A tryptophan on a helix of the target, a DUF4170 domain-containing protein from Alphaproteobacteria, marks the site considered here. Around it lie a methionine, an isoleucine and an arginine from the same helix, with loops and a short stretch of strand nearby. The binder is a 72-residue miniprotein that meets this surface with two helices. Every structure and every effect on binding described here comes from computer prediction, not from experiment.

Target sequence: MDKRSYWVVGGEYADTSFSALVEGTPEERFGPFTESGAHECWRALTGKTVDNAMVRYFVRNEDDRQGKAFFVVGGEYAGTDFKTMAEGHSVERYGPFEKQEAMIFWRGITSQTVDSALHRYDIVSDREIDDFLGRFAAG

Starting binder sequence: SNESEEERKLRIRLELHRILNRAHFEFLSTLLDIIMAAKRAGASKEEIDRLWSLWDDADDMRDKVDAVINAI

Here is the predicted structure of the unmutated complex.
């Protein structure tokens, strides 16, 4: 029997870190769904908002909210040392996720850029995220 | 062609990094499928955690290959 514990959450974010919604806007929440139902809802919402780069939706499993300690980070880098972002790009950050959720997200976003030598996404923990993002903040 | 030595090295590094990115993605995508199948088959949490640890090993291997490529 498929568990109906999945939700789709998100809306319009203040910047490309997707960490804070635009001031005065509540988080949109849709559910509960089965996992497949949530992905269908996500697809419909994303398709309706594709022209607004600041709008993002995420599938969440409410039963797995404990242990959400992972982020997917990266984007297009300037060079093969993977130390600075390409001109006009900032580091992308998605999460928090539980571990399997992060890996599923990582596969989805990485599949779109896998043939680009300068695109890379990594999974980092909540213990690592501040250090990772700090590499880009001073620049 | 009349590419400089620096241009040649960059071209080689980009090609090799593209190959590496593909291999790393394919391995991890397969590992995710293996983990999901192990869960469906009733593997214990400890068995699943050992499979998850291979994700970190794959990232470590990619980083080692990165360093070798960038030394070209």
């Amino acid at each position: 029997m498929d568990k109906r514990s999945y939700w789709v959450v998100g809306g319009e974010y203040a910047d490309t870190s997707f960490s804070a919604l635009v001031e005065g806007t509540p988080e949109e929440r849709f559910g509960p769904f089965t996992e497949s139902g949530a992905h269908e809802c996500w697809r419909a919402l994303t398709g309706k908002t594709v022209d607004n780069a600041m709008v993002r939706y995420f599938v969440r499993n409410e039963d797995d909210r404990q242990g959400k300690a992972f982020f997917v980070v990266g984007g297009e880098y300037a060079g093969t040392d993977f130390k600075t972002m390409a001109e006009g790009h900032s580091v992308e950050r998605y999460g928090p996720f539980e571990k399997q959720e992060a890996m599923i997200f990582w596969r989805g976003i990485t599949s779109q850029t896998v043939d680009s030598a300068l695109h890379r996404y990594d999974i980092v923990s909540d213990r690592e995220i501040d250090d990772f993002l700090g590499r880009f903040a001073a620049g | 062609s009349n590419e400089s030595e620096e241009e040649r090295k960059l071209r080689i590094r980009l090609e090799l990094h593209r190959i590496l990115n593909r291999a790393h993605f394919e391995f991890l995508s397969t590992l995710l499928d293996i983990i999901m199948a192990a869960k469906r088959a009733g593997a214990s949490k400890e068995e699943i955690d050992r499979l998850w640890s291979l994700w970190d090993d794959a990232d470590d291997m990619r980083d080692k290959v990165d360093a070798v490529i960038n030394a070209i």

In the starting model, the binder's first helix lays Phe25, Leu28 and Leu32 along the target helix that carries Met103, Trp106 and Arg107, while Leu14, Arg18, Asn21 and Arg22 meet the loop that follows. The second helix brings Trp52 and Trp55 against target Met103 and offers charged side chains to target Arg120 and Asp122. Each design is made from the running best and compared with it. Residues numbered above 72 always belong to the target.

## Design 1: Leu14Val and Asp33Glu

Leu14Val and Asp33Glu, both in the binder's first helix, together rank worse than the starting design. Leu14 originally rests against target Ala117 and Leu118, and Asp33 forms a salt bridge with target Arg107. The variant cannot be placed reliably on the target, so its contacts are unknown. Valine is shorter than leucine and less suited to a helix, while glutamate carries its charge farther out than aspartate. Either change could matter, and neither is adopted.

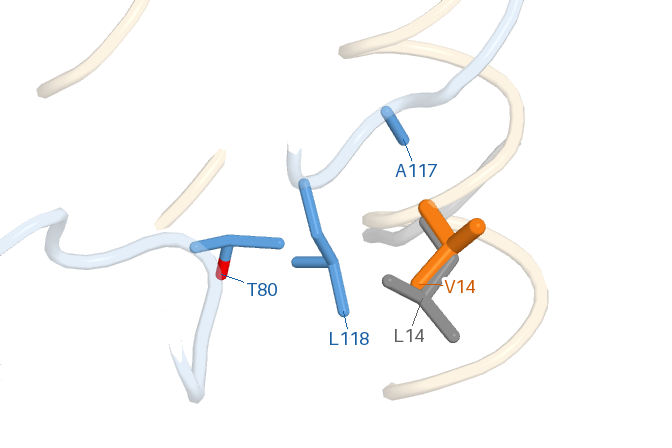
Leu14Val is shown with target Thr80, Ala117 and Leu118, with the old side chain in gray, the new one in orange and the target's residues in blue. Dashes in these pictures mark polar contacts in a single prediction; the description keeps to bonds found in a majority of the models.

## Design 2: Asp63Glu

Asp63Glu, in the second helix, is predicted to be neutral. The aspartate only grazes target Arg120, and the glutamate finds no lasting partner on the target. The substitution keeps the negative charge and gives up very little contact, which may explain the lack of effect. Asp63 stays.

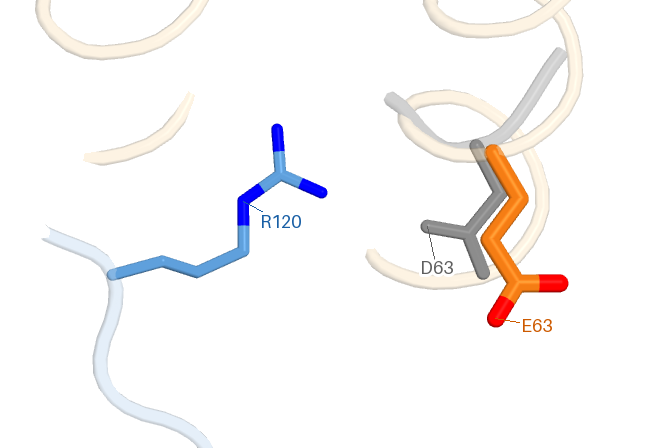
Asp63Glu is shown with target Arg120.

## Design 3: Glu26Asp

With Glu26Asp in the first helix, the design ranks about level with the running best. Although this position is next in sequence to the binder's Phe25, neither acid makes a persistent contact with the target. Shortening the side chain therefore has little to disturb, and Glu26 is retained.

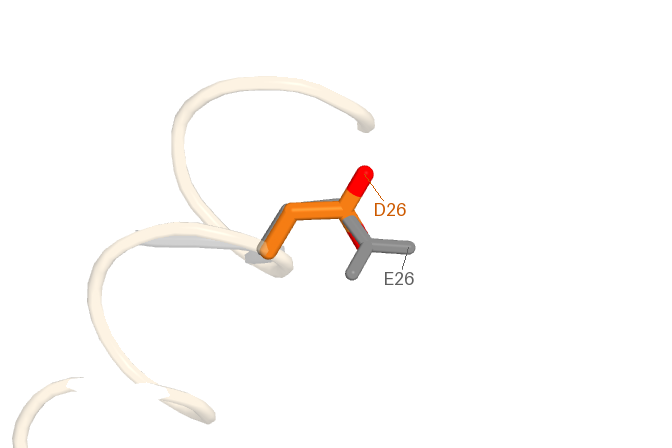
Glu26Asp is shown, with no target residue near enough to be drawn.

## Design 4: Asn70Asp

Asn70Asp, near the end of the second helix, leaves the modelled interface about as good as before. Asn70 lies against target Thr80 and hydrogen-bonds to both its side chain and its backbone. Aspartate, which has nearly the same shape, keeps the packing and the side-chain bond but loses the backbone bond. That loss appears to cost little, but nothing is gained and Asn70 remains.

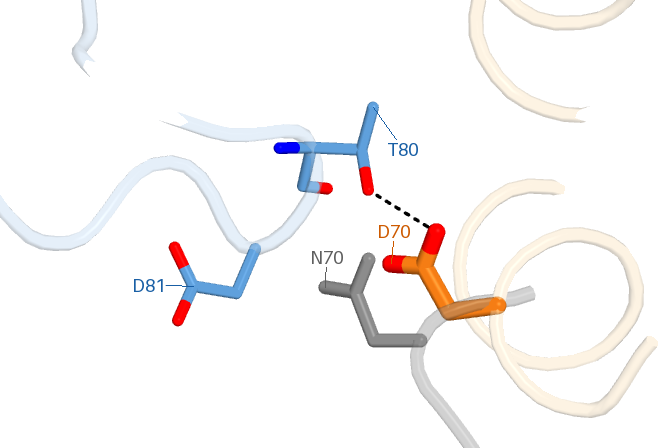
Asn70Asp is shown with target Thr80 and Asp81.

## Design 5: Val68Ala

Val68Ala is predicted to have essentially no effect on the complex. Neither valine nor alanine engages the target from this position in the second helix. Alanine generally favors helices but offers less hydrophobic bulk, and no net benefit shows here. The starting design is still the running best.

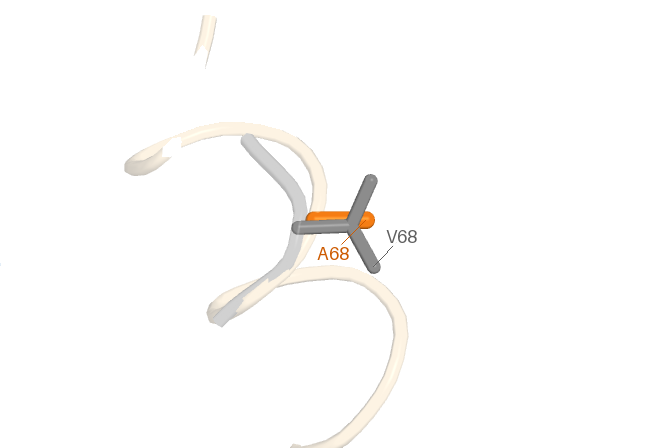
Val68Ala is shown, with no target residue within drawing range.

## Design 6: Trp52His

Trp52His, in the second helix, ranks far better than the running best. The tryptophan lies against target Lys99, Gln100 and Met103. Histidine keeps the contacts with Lys99 and Met103 and no longer reaches Gln100.

A smaller, more polar ring may suit a spot where the hydrophobic methionine borders two polar side chains, and the indole may have crowded Gln100. This is an inference, since no new contact accounts for so large a gain. His52 is carried forward.

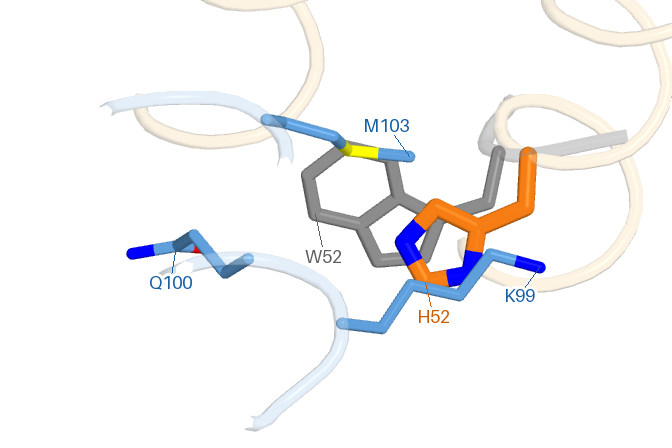
Trp52His is shown with target Lys99, Gln100 and Met103.

## Design 7: Lys39Gln

Lys39Gln, in the first helix, makes little difference to the ranking. Glutamine hydrogen-bonds to target Gln100 just as lysine does, while the binder's Met36 loses its contact with that residue. A neutral amide evidently can stand in for the charged amine as a partner for Gln100. The running best keeps Lys39.

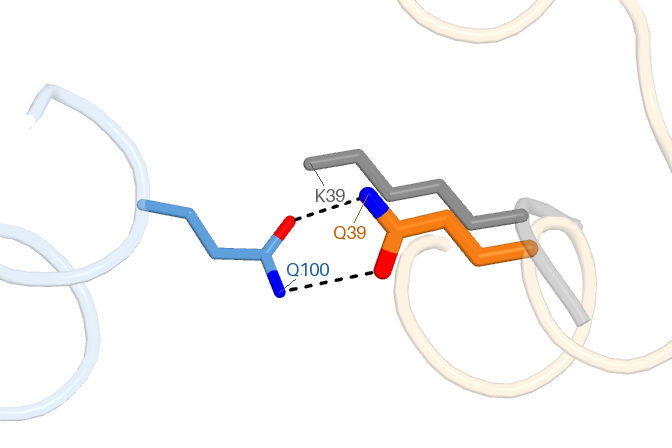
Lys39Gln is shown with target Gln100.

## Design 8: Trp55Lys

Trp55Lys, one turn along the second helix from His52, is predicted to destabilize the complex severely. Trp55 spans a hydrophobic patch formed by target Met103, Trp106 and Ile123. Lysine reaches only Ile123, and the binder's His52 also loses touch with Met103.

A thin, flexible chain with a charged tip is a poor replacement for a broad ring on this surface, and the lost coverage probably explains the drop. The binder's two original tryptophans thus face different surroundings, partly polar at position 52 and hydrophobic at 55. Trp55 stays.

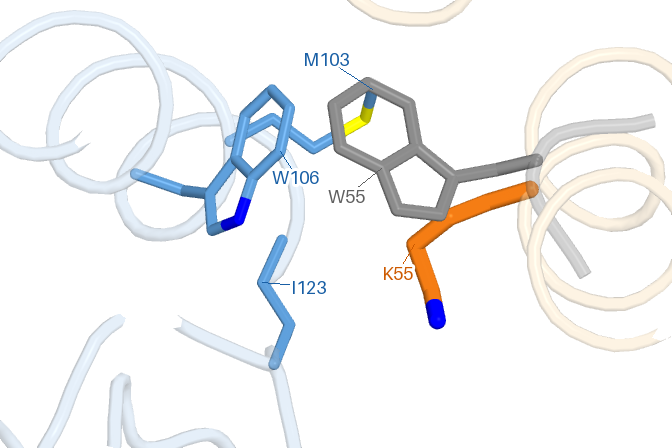
Trp55Lys is shown with target Met103, Trp106 and Ile123.

## Design 9: Asp33Tyr

The modelled interface deteriorates with Asp33Tyr in the first helix. The salt bridge to target Arg107 disappears, and the tyrosine only brushes the arginine. The backbone hydrogen bond between the binder's Ser29 and Arg107 goes as well. The aspartate seems to hold the arginine where Ser29 can engage it, a job that a bulky, uncharged ring does not take over. Asp33 is kept.

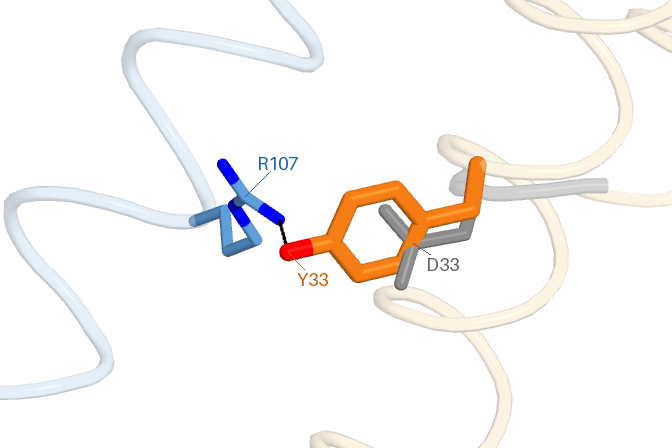
Asp33Tyr is shown with target Arg107.

## Design 10: Arg62Val

Arg62Val, in the second helix, is predicted to be deleterious. Arg62 forms a salt bridge with target Asp122 and lies along target Arg120, despite their matching charges. Valine loses the bridge and makes only faint contact with Arg120, although the binder's Lys39 picks up some packing against Gln100.

The long side chain's packing and charge pairing apparently outweigh any repulsion between the arginines. Valine's weaker preference for helices may add to the cost. Arg62 remains.

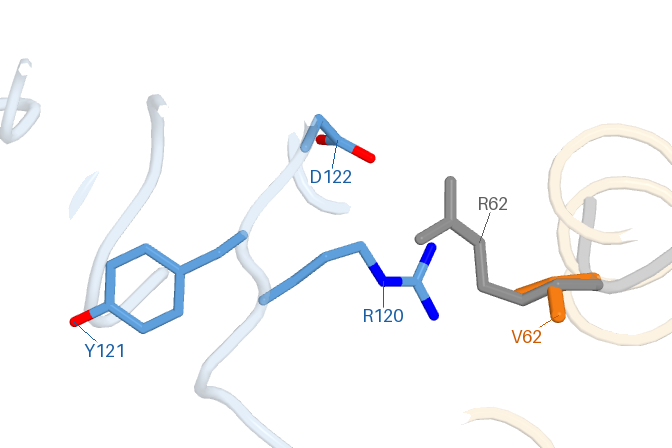
Arg62Val is shown with target Arg120, Tyr121 and Asp122.

## Design 11: Asp63Lys

Asp63Lys ranks worse than the running best. The aspartate's marginal contact with target Arg120 is lost, and lysine makes no consistent contact of its own. Glutamate lost the same contact without penalty, so charge is the likelier explanation. A positive side chain near target Arg120 and the binder's own Arg62 could be unfavorable even without touching the target. The substitution is dropped.

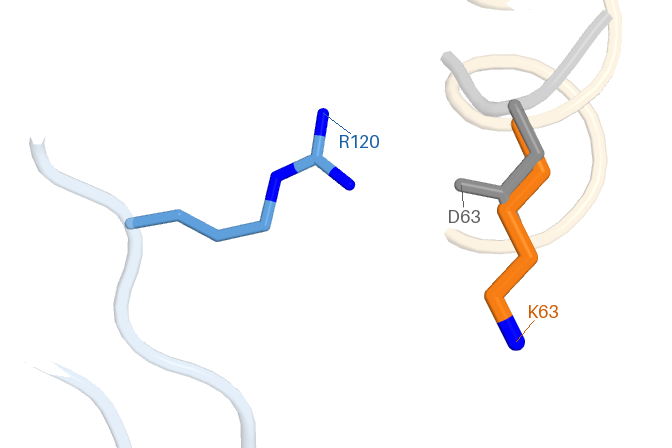
Asp63Lys is shown with target Arg120.

## Design 12: Asp66Ser

Asp66Ser, in the second helix, is predicted to stabilize the complex. Asp66 forms a salt bridge with target Arg120, whereas serine makes only light contact with Thr80, Phe82 and Arg120. Elsewhere, the binder's His17 gains packing against target Phe82, and Lys39 against Gln100.

A small, uncharged side chain may let the loop bearing Thr80 and Phe82 settle closer to the binder. Arg120 also keeps an acidic partner, because in this model it pairs with the binder's Asp63. A salt bridge can evidently be worth giving up when a neighbor can supply one. Ser66 joins His52 in the running best.

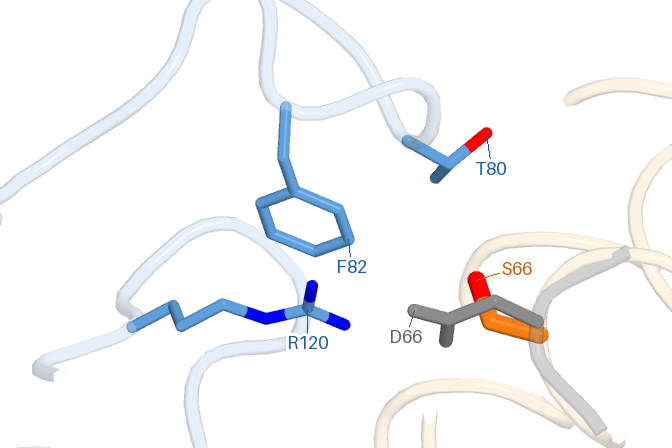
Asp66Ser is shown with target Thr80, Phe82 and Arg120.

## Design 13: Leu32Lys

With Leu32Lys in the first helix, the modelled interface deteriorates sharply. Leu32 nestles among target Met103, Ile104 and Arg107. Lysine still touches the first two but brings its positive charge close to the arginine. The binder also loses a hydrogen bond from Ser29 to Arg107 and the one from Lys39 to Gln100.

Losing leucine's compact, branched shape probably spoils the fit, and charge repulsion may compound the damage. Leu32 stays.

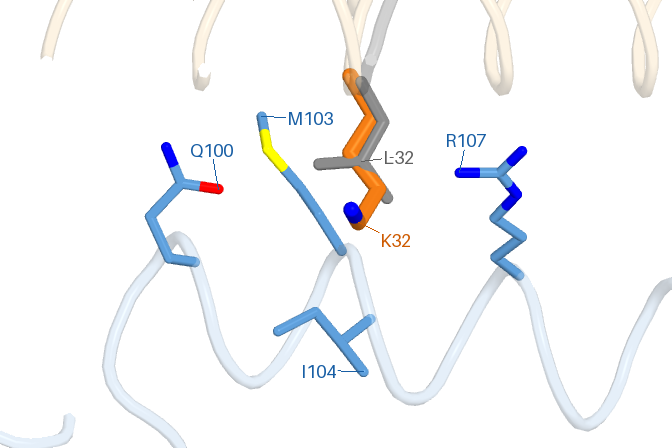
Leu32Lys is shown with target Gln100, Met103, Ile104 and Arg107.

## Design 14: Asp33Ser and Asp63Asn

Asp33Ser in the first helix and Asp63Asn in the second together rank far worse than the running best. Ser33 trades the salt bridge to target Arg107 for a glancing contact, and Asn63 reduces the salt bridge to target Arg120 to a hydrogen bond. A hydrogen bond from the binder's Ser29 to Arg107 is also lost, as is the packing of Arg18 against target Asp115.

Both target arginines lose their acidic partners at once, which plausibly explains the large drop, but the cost cannot be divided between the substitutions. Both aspartates are retained.

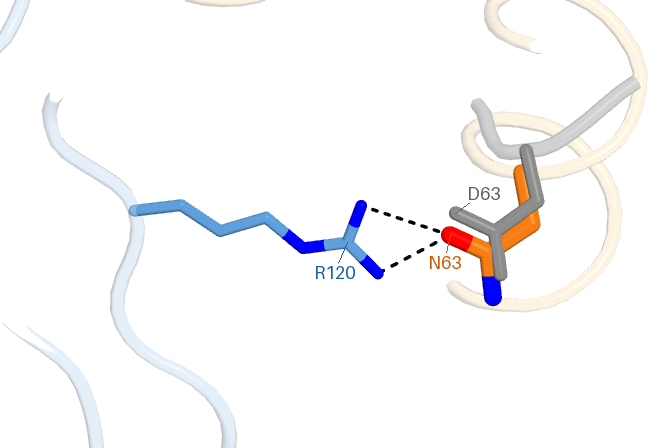
Asp63Asn is shown with target Arg120.

## Design 15: Leu32Met

Leu32Met is predicted to be strongly deleterious. Methionine touches the same target residues as leucine: Met103, Ile104 and Arg107. The losses appear elsewhere, as the binder's His24, Ile35 and Lys39 cease to pack against target Trp106, Met103 and Gln100, respectively.

Methionine is uncharged, so repulsion cannot be the whole story at this position. Both replacements are longer than leucine and unbranched, which suggests that leucine's shape helps seat the whole first helix. The running best keeps Leu32.

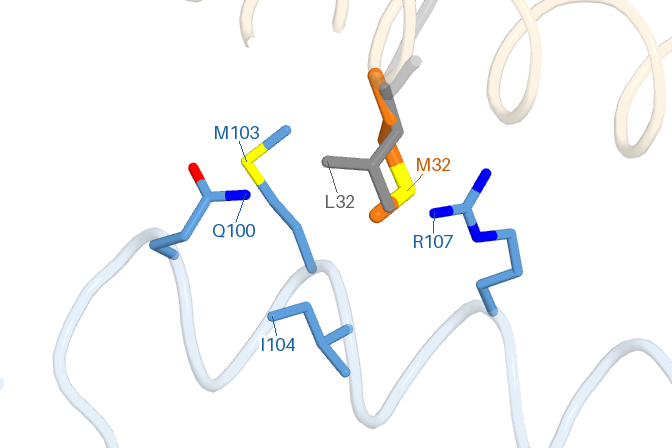
Leu32Met is shown with target Gln100, Met103, Ile104 and Arg107.

## Design 16: Lys39Gln and Val68Ala

When Lys39Gln in the first helix is combined with Val68Ala in the second, the modelled interface improves. Gln39 keeps the hydrogen bond to target Gln100 but not lysine's packing, and position 68 remains out of contact. The binder's Arg18 and Asn21 gain hydrogen bonds to the backbone of target Asp115 and Val114, respectively, while Ile35 loses contact with Met103.

Each substitution was neutral alone in an earlier background, so the gain may depend on their combination or on the changes adopted since. The distant new bonds hint at a small shift of the binder, but the local contacts do not explain the result. Both substitutions are carried forward.

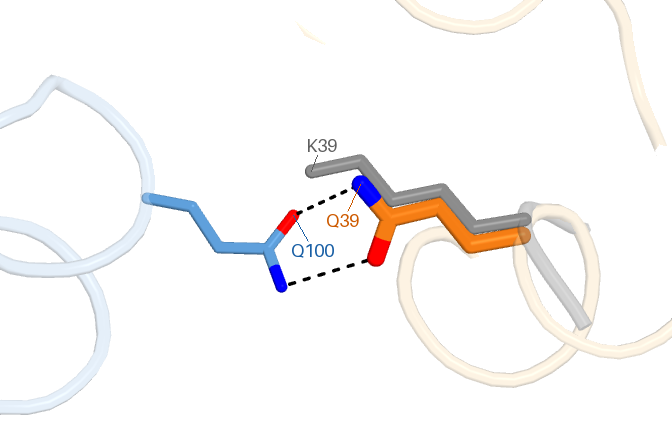
Lys39Gln is shown with target Gln100.

## What the target asks of a binder

Design 16 is the best overall, carrying Lys39Gln, Trp52His, Asp66Ser and Val68Ala. It ranks far better than the starting design, and its interface is predicted with confidence.

Final binder sequence: SNESEEERKLRIRLELHRILNRAHFEFLSTLLDIIMAAQRAGASKEEIDRLHSLWDDADDMRDKVSAAINAI

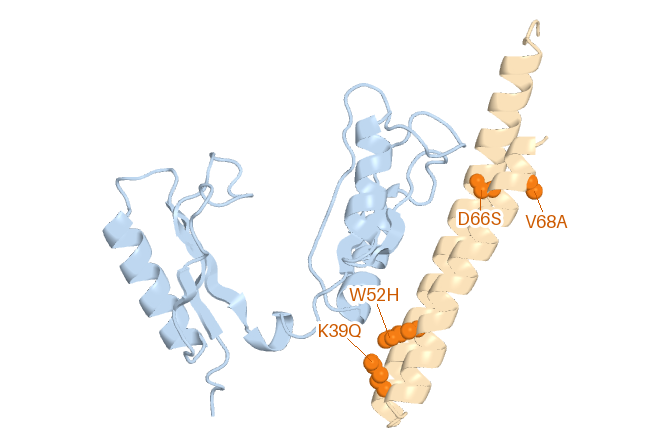
The whole final complex is shown with the target in pale blue, the binder in pale orange and the side chains that differ from the start as orange spheres.

The predictions favor a well-fitted hydrophobic center, with leucine at binder position 32 against target Met103 and Ile104, and a broad aromatic ring at 55 over Met103, Trp106 and Ile123. Phe25 and Leu28 also cover Trp106, and Arg18, Asn21 and Arg22 engage the target loop from Val114 to Ser116, although none of these binder positions was varied.

Around that center, the models favor aspartate at 33 for target Arg107, an acid at 63 near Arg120, and arginine at 62 for Asp122. Smaller side chains are preferred at two positions: histidine at 52 beside Lys99 and Met103, and serine at 66 near Thr80 and Phe82. Position 39 accepts lysine or glutamine as a hydrogen-bonding partner for Gln100, and the substitutions tried at 26, 68 and 70 matter little on their own.

The predictions argue against lysine at 32, 55 or 63, against shortening Arg62 to valine, and against removing the acid that faces Arg107. They also warn against assuming that any hydrophobic residue will do at 32, where even methionine is predicted to destabilize the complex greatly.